# Mutating a minibinder against anaerobic nitric oxide reductase flavorubredoxin

The target was anaerobic nitric oxide reductase flavorubredoxin from Clostridiaceae, possibly just one domain of it.

Target sequence: MDPAGYEVVPEAPSPIPSESATPMNTEMPTYVCTVCGYVYDPVAGDPDNGVDPGTPWEEVPSDWTCPLCGVGKDQFEQN

Starting binder: SEEEEVEEFIRALKSGEGKEFYRRMVEKAKKSERGRRRLMRVLRGMTRRLYEEGELSEKIKRFLNILFRMLMENRFTEEDKREAERLLDEIANE

All structures and mutation effects here came from computational prediction, and none was measured.

## Trial 1: Lys31→Arg/Phe68→Leu

Lys31→Arg/Phe68→Leu ranked far higher than the starting design and became the baseline. On binder helix 4, Phe68 had rested against target Cys36 and Cys69. The smaller leucine instead met target Tyr38, Pro67 and Leu68, and the binder shifted. Its Arg36 gained a salt bridge to target Asp48, while its Tyr51 left target Val71 and Asp74.

Binder position 31, on helix 2, made no consistent contact before or after. That made leucine's fit against the hydrophobic patch the likelier cause, although neither mutation was tested alone.

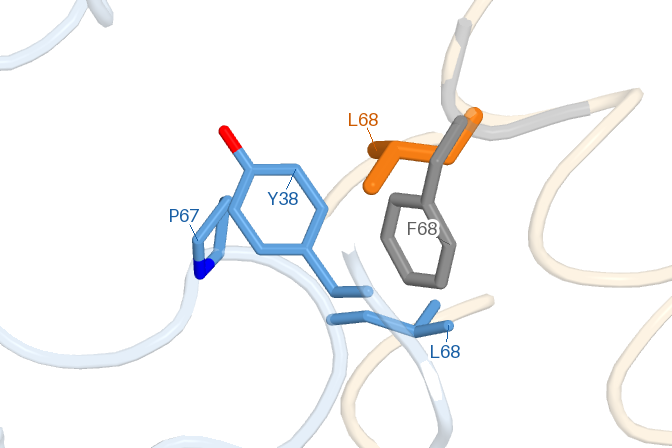
Phe68→Leu beside target Tyr38, Pro67 and Leu68, with the old binder overlaid on the new pose, the old side chain gray, the new one orange and target residues blue. In every panel, a dashed line is a polar contact in that particular model; the text counts only contacts that most of the models share.

## Trial 2: Arg48→Trp/Asn65→Trp

The predicted effect of Arg48→Trp/Asn65→Trp was strongly negative. Binder Arg48, on helix 3, had hydrogen-bonded to the backbone of target Cys69, and binder Asn65, on helix 4, to that of target Cys36. The variant could not be placed reliably. Bulky rings may have been poor substitutes for polar groups lying so close to the target backbone.

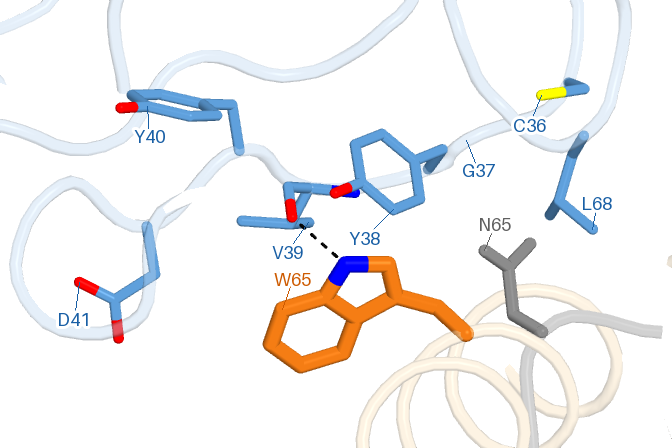
Asn65→Trp with target residues including Cys36, Gly37 and Tyr38.

## Trial 3: Thr47→Ser

Thr47→Ser gave a much poorer predicted binder. On helix 3, the threonine had hydrogen-bonded to the backbone of target Leu68 and nestled against both that residue and Cys69. Serine kept the hydroxyl but yielded no dependable pose, suggesting that threonine's methyl group supplied useful packing or helped orient the bond.

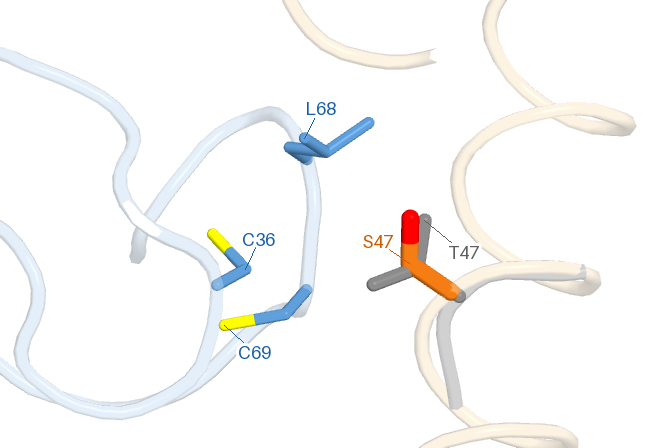
Thr47→Ser overlaid on the baseline pose, near target Cys36, Leu68 and Cys69.

## Trial 4: Met72→Gln

Met72→Gln ranked better and was carried forward as the new baseline. The helix 4 methionine had lain against target Tyr38 and Asp46, whereas glutamine only grazed those two, Asp48 and Pro67. Elsewhere, binder Lys61 gained a hydrogen bond to the backbone of target Val35. A neutral, polar amide plausibly suited this acidic edge better than a greasy side chain did.

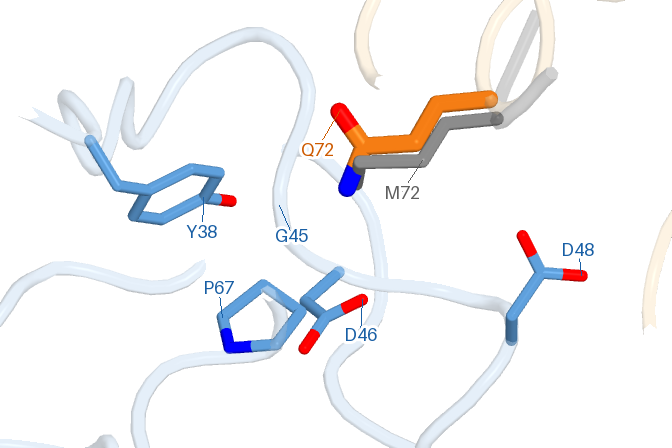
Met72→Gln near target Tyr38, Asp46, Asp48 and Pro67.

## Trial 5: Arg48→His

With Arg48→His, the design ranked lower. In this baseline, binder Arg48 only brushed target Cys69, and the shorter histidine made no lasting contact. So light a touch hardly explained the drop, though arginine's positive charge may also have helped against an acidic target.

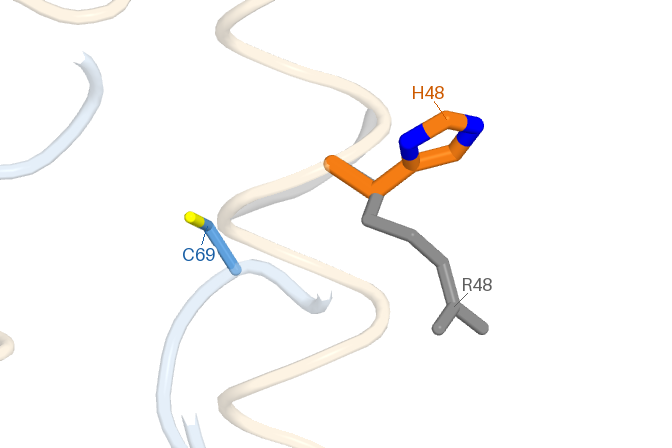
Arg48→His with target Cys69.

## Trial 6: Asn65→Tyr/Leu68→Phe

Asn65→Tyr/Leu68→Phe ranked far worse than the baseline. Binder Asn65 had hydrogen-bonded to the backbones of target Cys36 and Tyr38. Tyrosine instead lay across target Val35, Cys36 and Gly37, with a backbone-to-backbone bond to Val35. Binder Phe68 returned to target Cys36 and Cys69, and the pose shifted, breaking the salt bridge from binder Arg36 to target Asp48. The new packing apparently did not make up for the lost polar contacts.

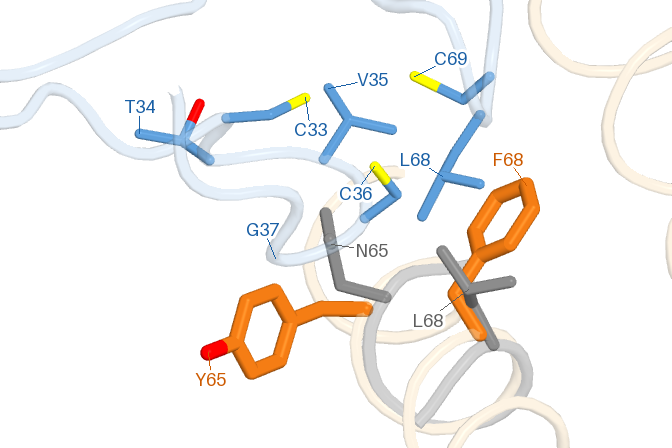
Asn65→Tyr/Leu68→Phe near target Val35, Cys36, Gly37 and Cys69, with the old binder overlaid on the new pose.

## Trial 7: Thr47→Ser/Asn65→Tyr

Combining Thr47→Ser with Asn65→Tyr had a large negative predicted effect. No trustworthy pose emerged. The original residues had bonded to the target backbone at separate places, threonine at Leu68 and asparagine at Cys36 and Tyr38, so the pair may have disturbed two anchors at once.

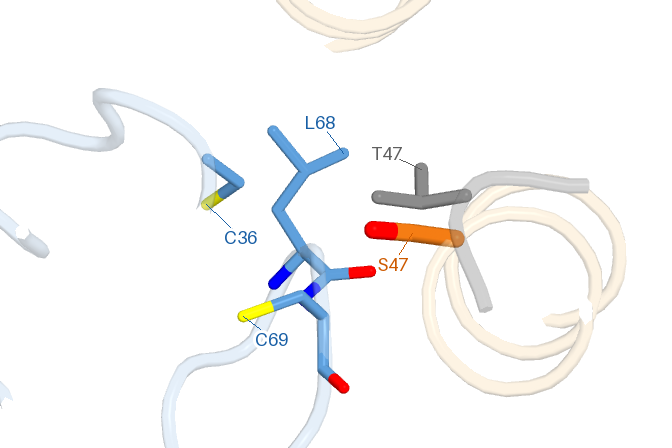
Thr47→Ser beside target Cys36, Leu68 and Cys69.

## Trial 8: Asn65→Tyr

On its own, Asn65→Tyr made a far poorer predicted binder. Its placement was uncertain, and no second mutation was needed to cause the loss. A long aromatic side chain probably could not reproduce the compact amide's bonds to the backbone of target Cys36 and Tyr38.

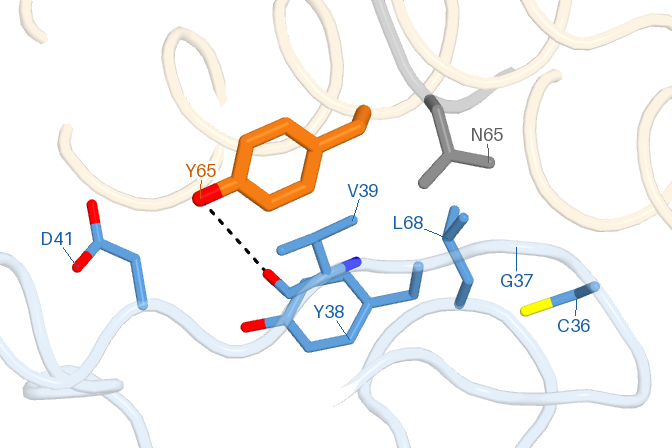
Asn65→Tyr with target residues including Cys36, Gly37 and Tyr38.

## Trial 9: Lys19→Arg/Lys81→Tyr

Lys19→Arg/Lys81→Tyr ranked far lower. The complex could not be modelled with confidence, yet neither binder lysine, on helices 2 and 5 respectively, had touched the target consistently. The contacts did not explain this result.

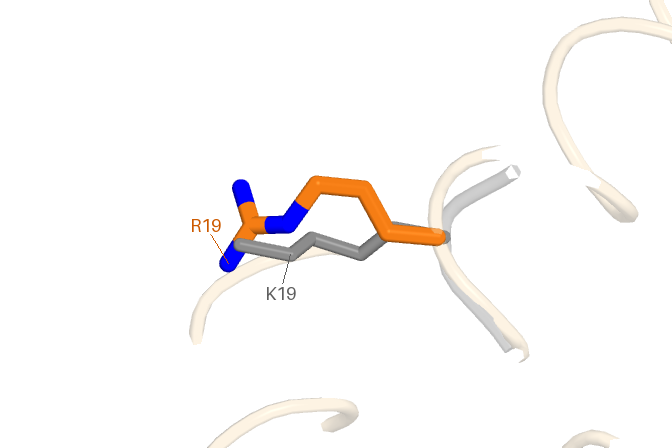
Lys19→Arg overlaid on the baseline pose, with no target residue close enough to draw.

## Trial 10: Thr47→Ser/Leu68→Phe

For Thr47→Ser/Leu68→Phe, the predicted effect was negative. Serine kept the backbone bond to target Leu68 and the contact with Cys69, but stopped packing against target Leu68, consistent with a role for the missing methyl. Phenylalanine this time stayed on target Tyr38, Pro67 and Leu68. Even so, target Asp48 lost its salt bridge with binder Arg36 and its backbone bond with binder Arg37.

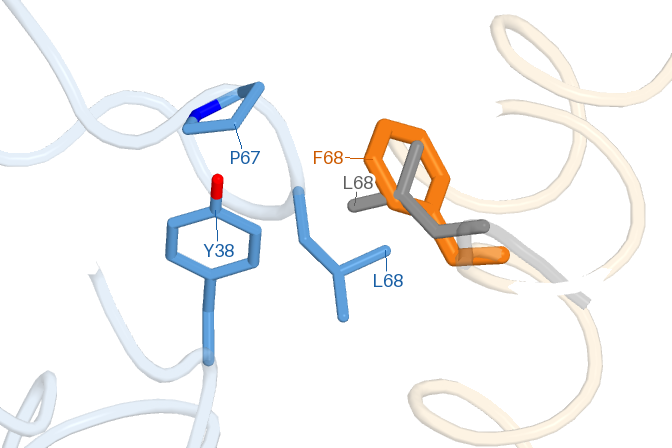
Binder Leu68→Phe against target Tyr38, Pro67 and Leu68.

## Trial 11: Met40→Leu/Leu68→Phe

The Met40→Leu/Leu68→Phe variant ranked much worse. Binder Met40, on helix 3, had leaned on target Asp48, but the branched leucine found no stable partner. Phenylalanine moved to target Cys36 and Cys69, and the shifted binder lost bonds to target Asp48 while its Tyr51 regained target Val71 and Asp74. These contacts resembled those of the starting design.

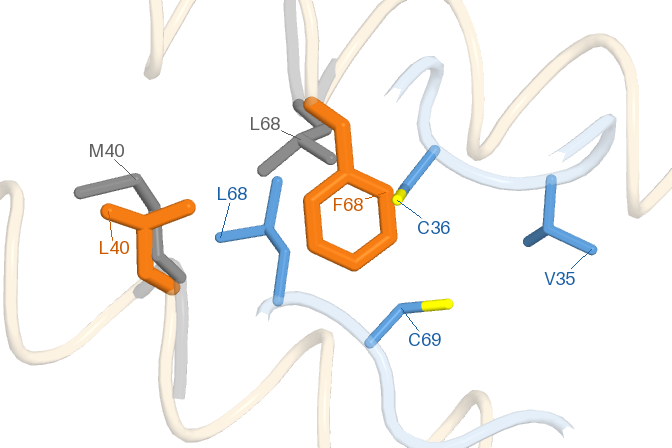
Met40→Leu/Leu68→Phe with target Val35, Cys36, Leu68 and Cys69, the old binder overlaid on the new pose.

## Trial 12: Asn65→Val

Asn65→Val was a much poorer predicted binder. It had no well-defined position on the target. Valine is close to asparagine in size but has no side-chain group that could bond to the backbone of target Cys36 or Tyr38. Together with the aromatic replacements, this suggested that the site needed the amide as well as a compact shape.

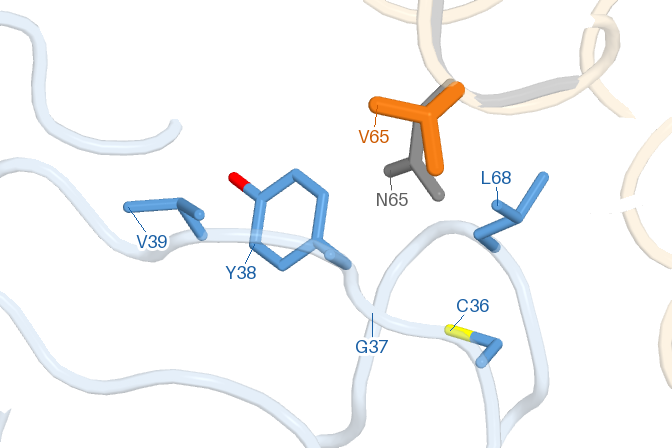
Asn65→Val overlaid on the baseline pose, near target Cys36, Gly37 and Tyr38.

## Trial 13: Thr47→Ser

Thr47→Ser, now in the baseline carrying Gln72, again ranked far lower. As before, no reliable pose remained once threonine's fit against target Leu68 and Cys69 was altered. Why serine had cost less alongside Leu68→Phe was unclear.

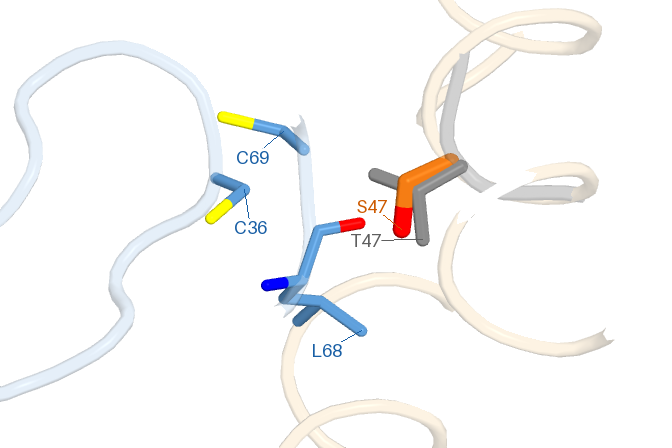
Thr47→Ser superimposed on the baseline pose, with target Cys36, Leu68 and Cys69.

## Trial 14: Lys28→Arg/Leu68→Phe

Lys28→Arg/Leu68→Phe had a strongly negative predicted effect. Binder position 28, on helix 2, made no persistent contact in either form. Phenylalanine once more traded the patch around target Pro67 for Cys36 and Cys69, the pose shifted, and bonds to target Asp48 were lost. Seeing this shift with different partner mutations pointed to phenylalanine as the cause, though it was never isolated.

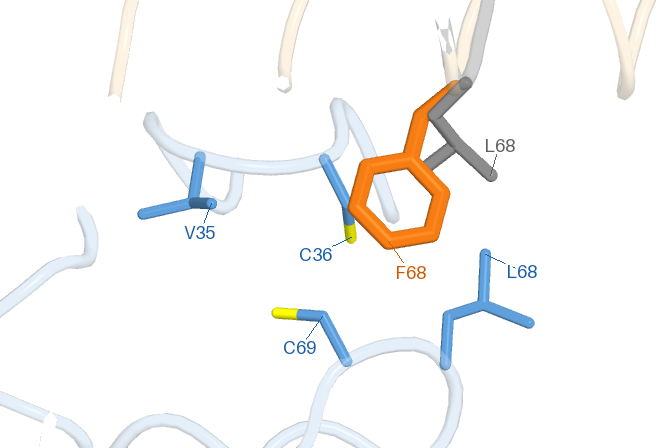
Binder Leu68→Phe near target Val35, Cys36, Leu68 and Cys69, with the old binder overlaid on the new pose.

## Trial 15: Tyr51→Leu/Leu64→Lys

Tyr51→Leu/Leu64→Lys ranked far worse. Binder Tyr51, on helix 3, had covered target Val35, and binder Leu64, on helix 4, had sat against target Leu68. The variant gave no convincing complex. Putting a charge into a hydrophobic contact was a plausible cause, as was the shorter reach at position 51.

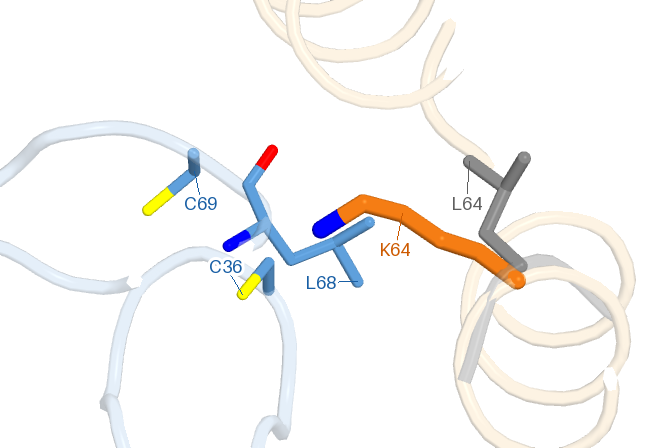
Leu64→Lys overlaid on the baseline pose, near target Cys36, Leu68 and Cys69.

## Trial 16: Met40→Val/Lys61→Met

Met40→Val/Lys61→Met produced a far poorer predicted binder, with an uncertain pose. Binder Lys61, on helix 4, had bonded to the backbone of target Val35 and lain along Cys36, and methionine lacked its amine. The short valine may also have failed to reach target Asp48 as binder Met40 had. The two effects could not be separated.

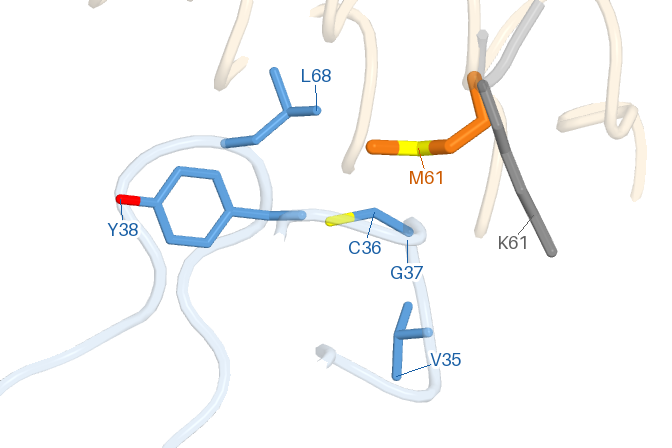
Lys61→Met overlaid on the baseline pose, near target Val35, Cys36 and Gly37.

## Trial 17: Arg37→Thr/Gln72→Glu

With Arg37→Thr/Gln72→Glu, the design ranked much lower and could not be confidently positioned. Binder Arg37, on helix 3, had held target Asp48 through packing, a salt bridge and a backbone hydrogen bond. Threonine removed that positive charge, while glutamate added a negative one where glutamine had skimmed target Asp46 and Asp48. Either could have worsened the electrostatic match.

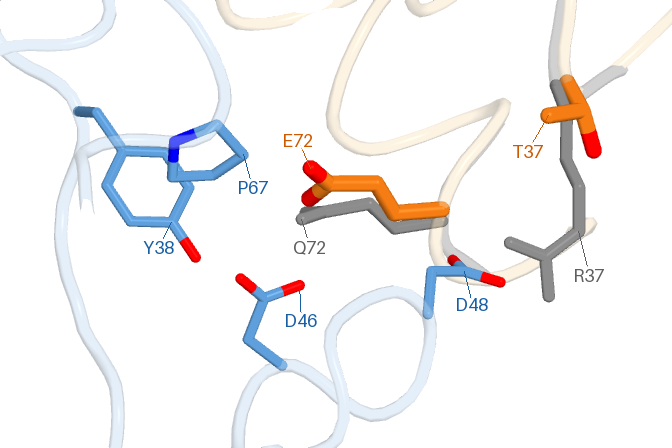
Arg37→Thr/Gln72→Glu overlaid on the baseline pose, with target Tyr38, Asp46, Asp48 and Pro67.

## The final design

The best design was the one from trial 4, carrying Lys31→Arg/Phe68→Leu/Met72→Gln. It ranked far higher than the start, and its interface was predicted with confidence.

Final binder: SEEEEVEEFIRALKSGEGKEFYRRMVEKAKRSERGRRRLMRVLRGMTRRLYEEGELSEKIKRFLNILLRMLQENRFTEEDKREAERLLDEIANE

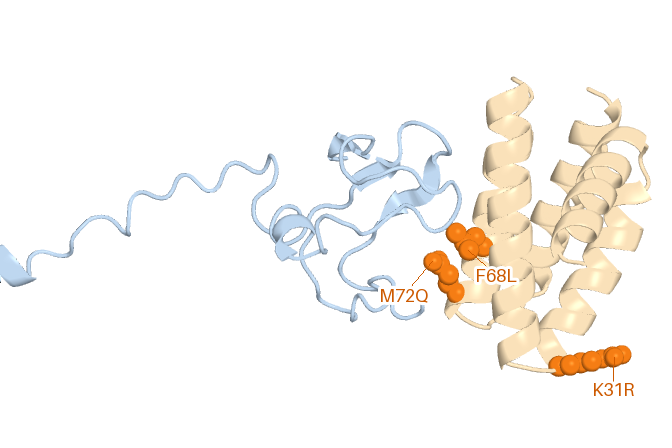
The final complex, with the target pale blue, the binder pale orange and side chains that differ from the start as orange spheres.

## What this target wants from a binder

The predictions favored aliphatic packing on target Tyr38, Pro67 and Leu68, with leucine at binder position 68 touching all three and binder Leu64 supporting it at target Leu68. Around that patch, they favored side chains able to hydrogen-bond to the target backbone: binder Thr47 to target Leu68, and binder Asn65 to target Cys36 and Tyr38. Single mutations gave the clearest evidence for these two anchors. Binder Lys61 and Tyr51 engaged target Val35, but like Leu64 were changed only in pairs.

Near target Asp46 and Asp48, the preferred design offered neutral, polar glutamine at position 72, arginines at 36 and 37, and methionine at 40. Arginine also outranked histidine at binder position 48.

The predictions disfavored serine at binder position 47 and aromatic residues or valine at 65. On the weaker evidence of paired mutations, they also argued against phenylalanine at 68, a charge at 64 and a more negative surface facing the target's aspartates. Even mutations away from the interface were not reliably harmless.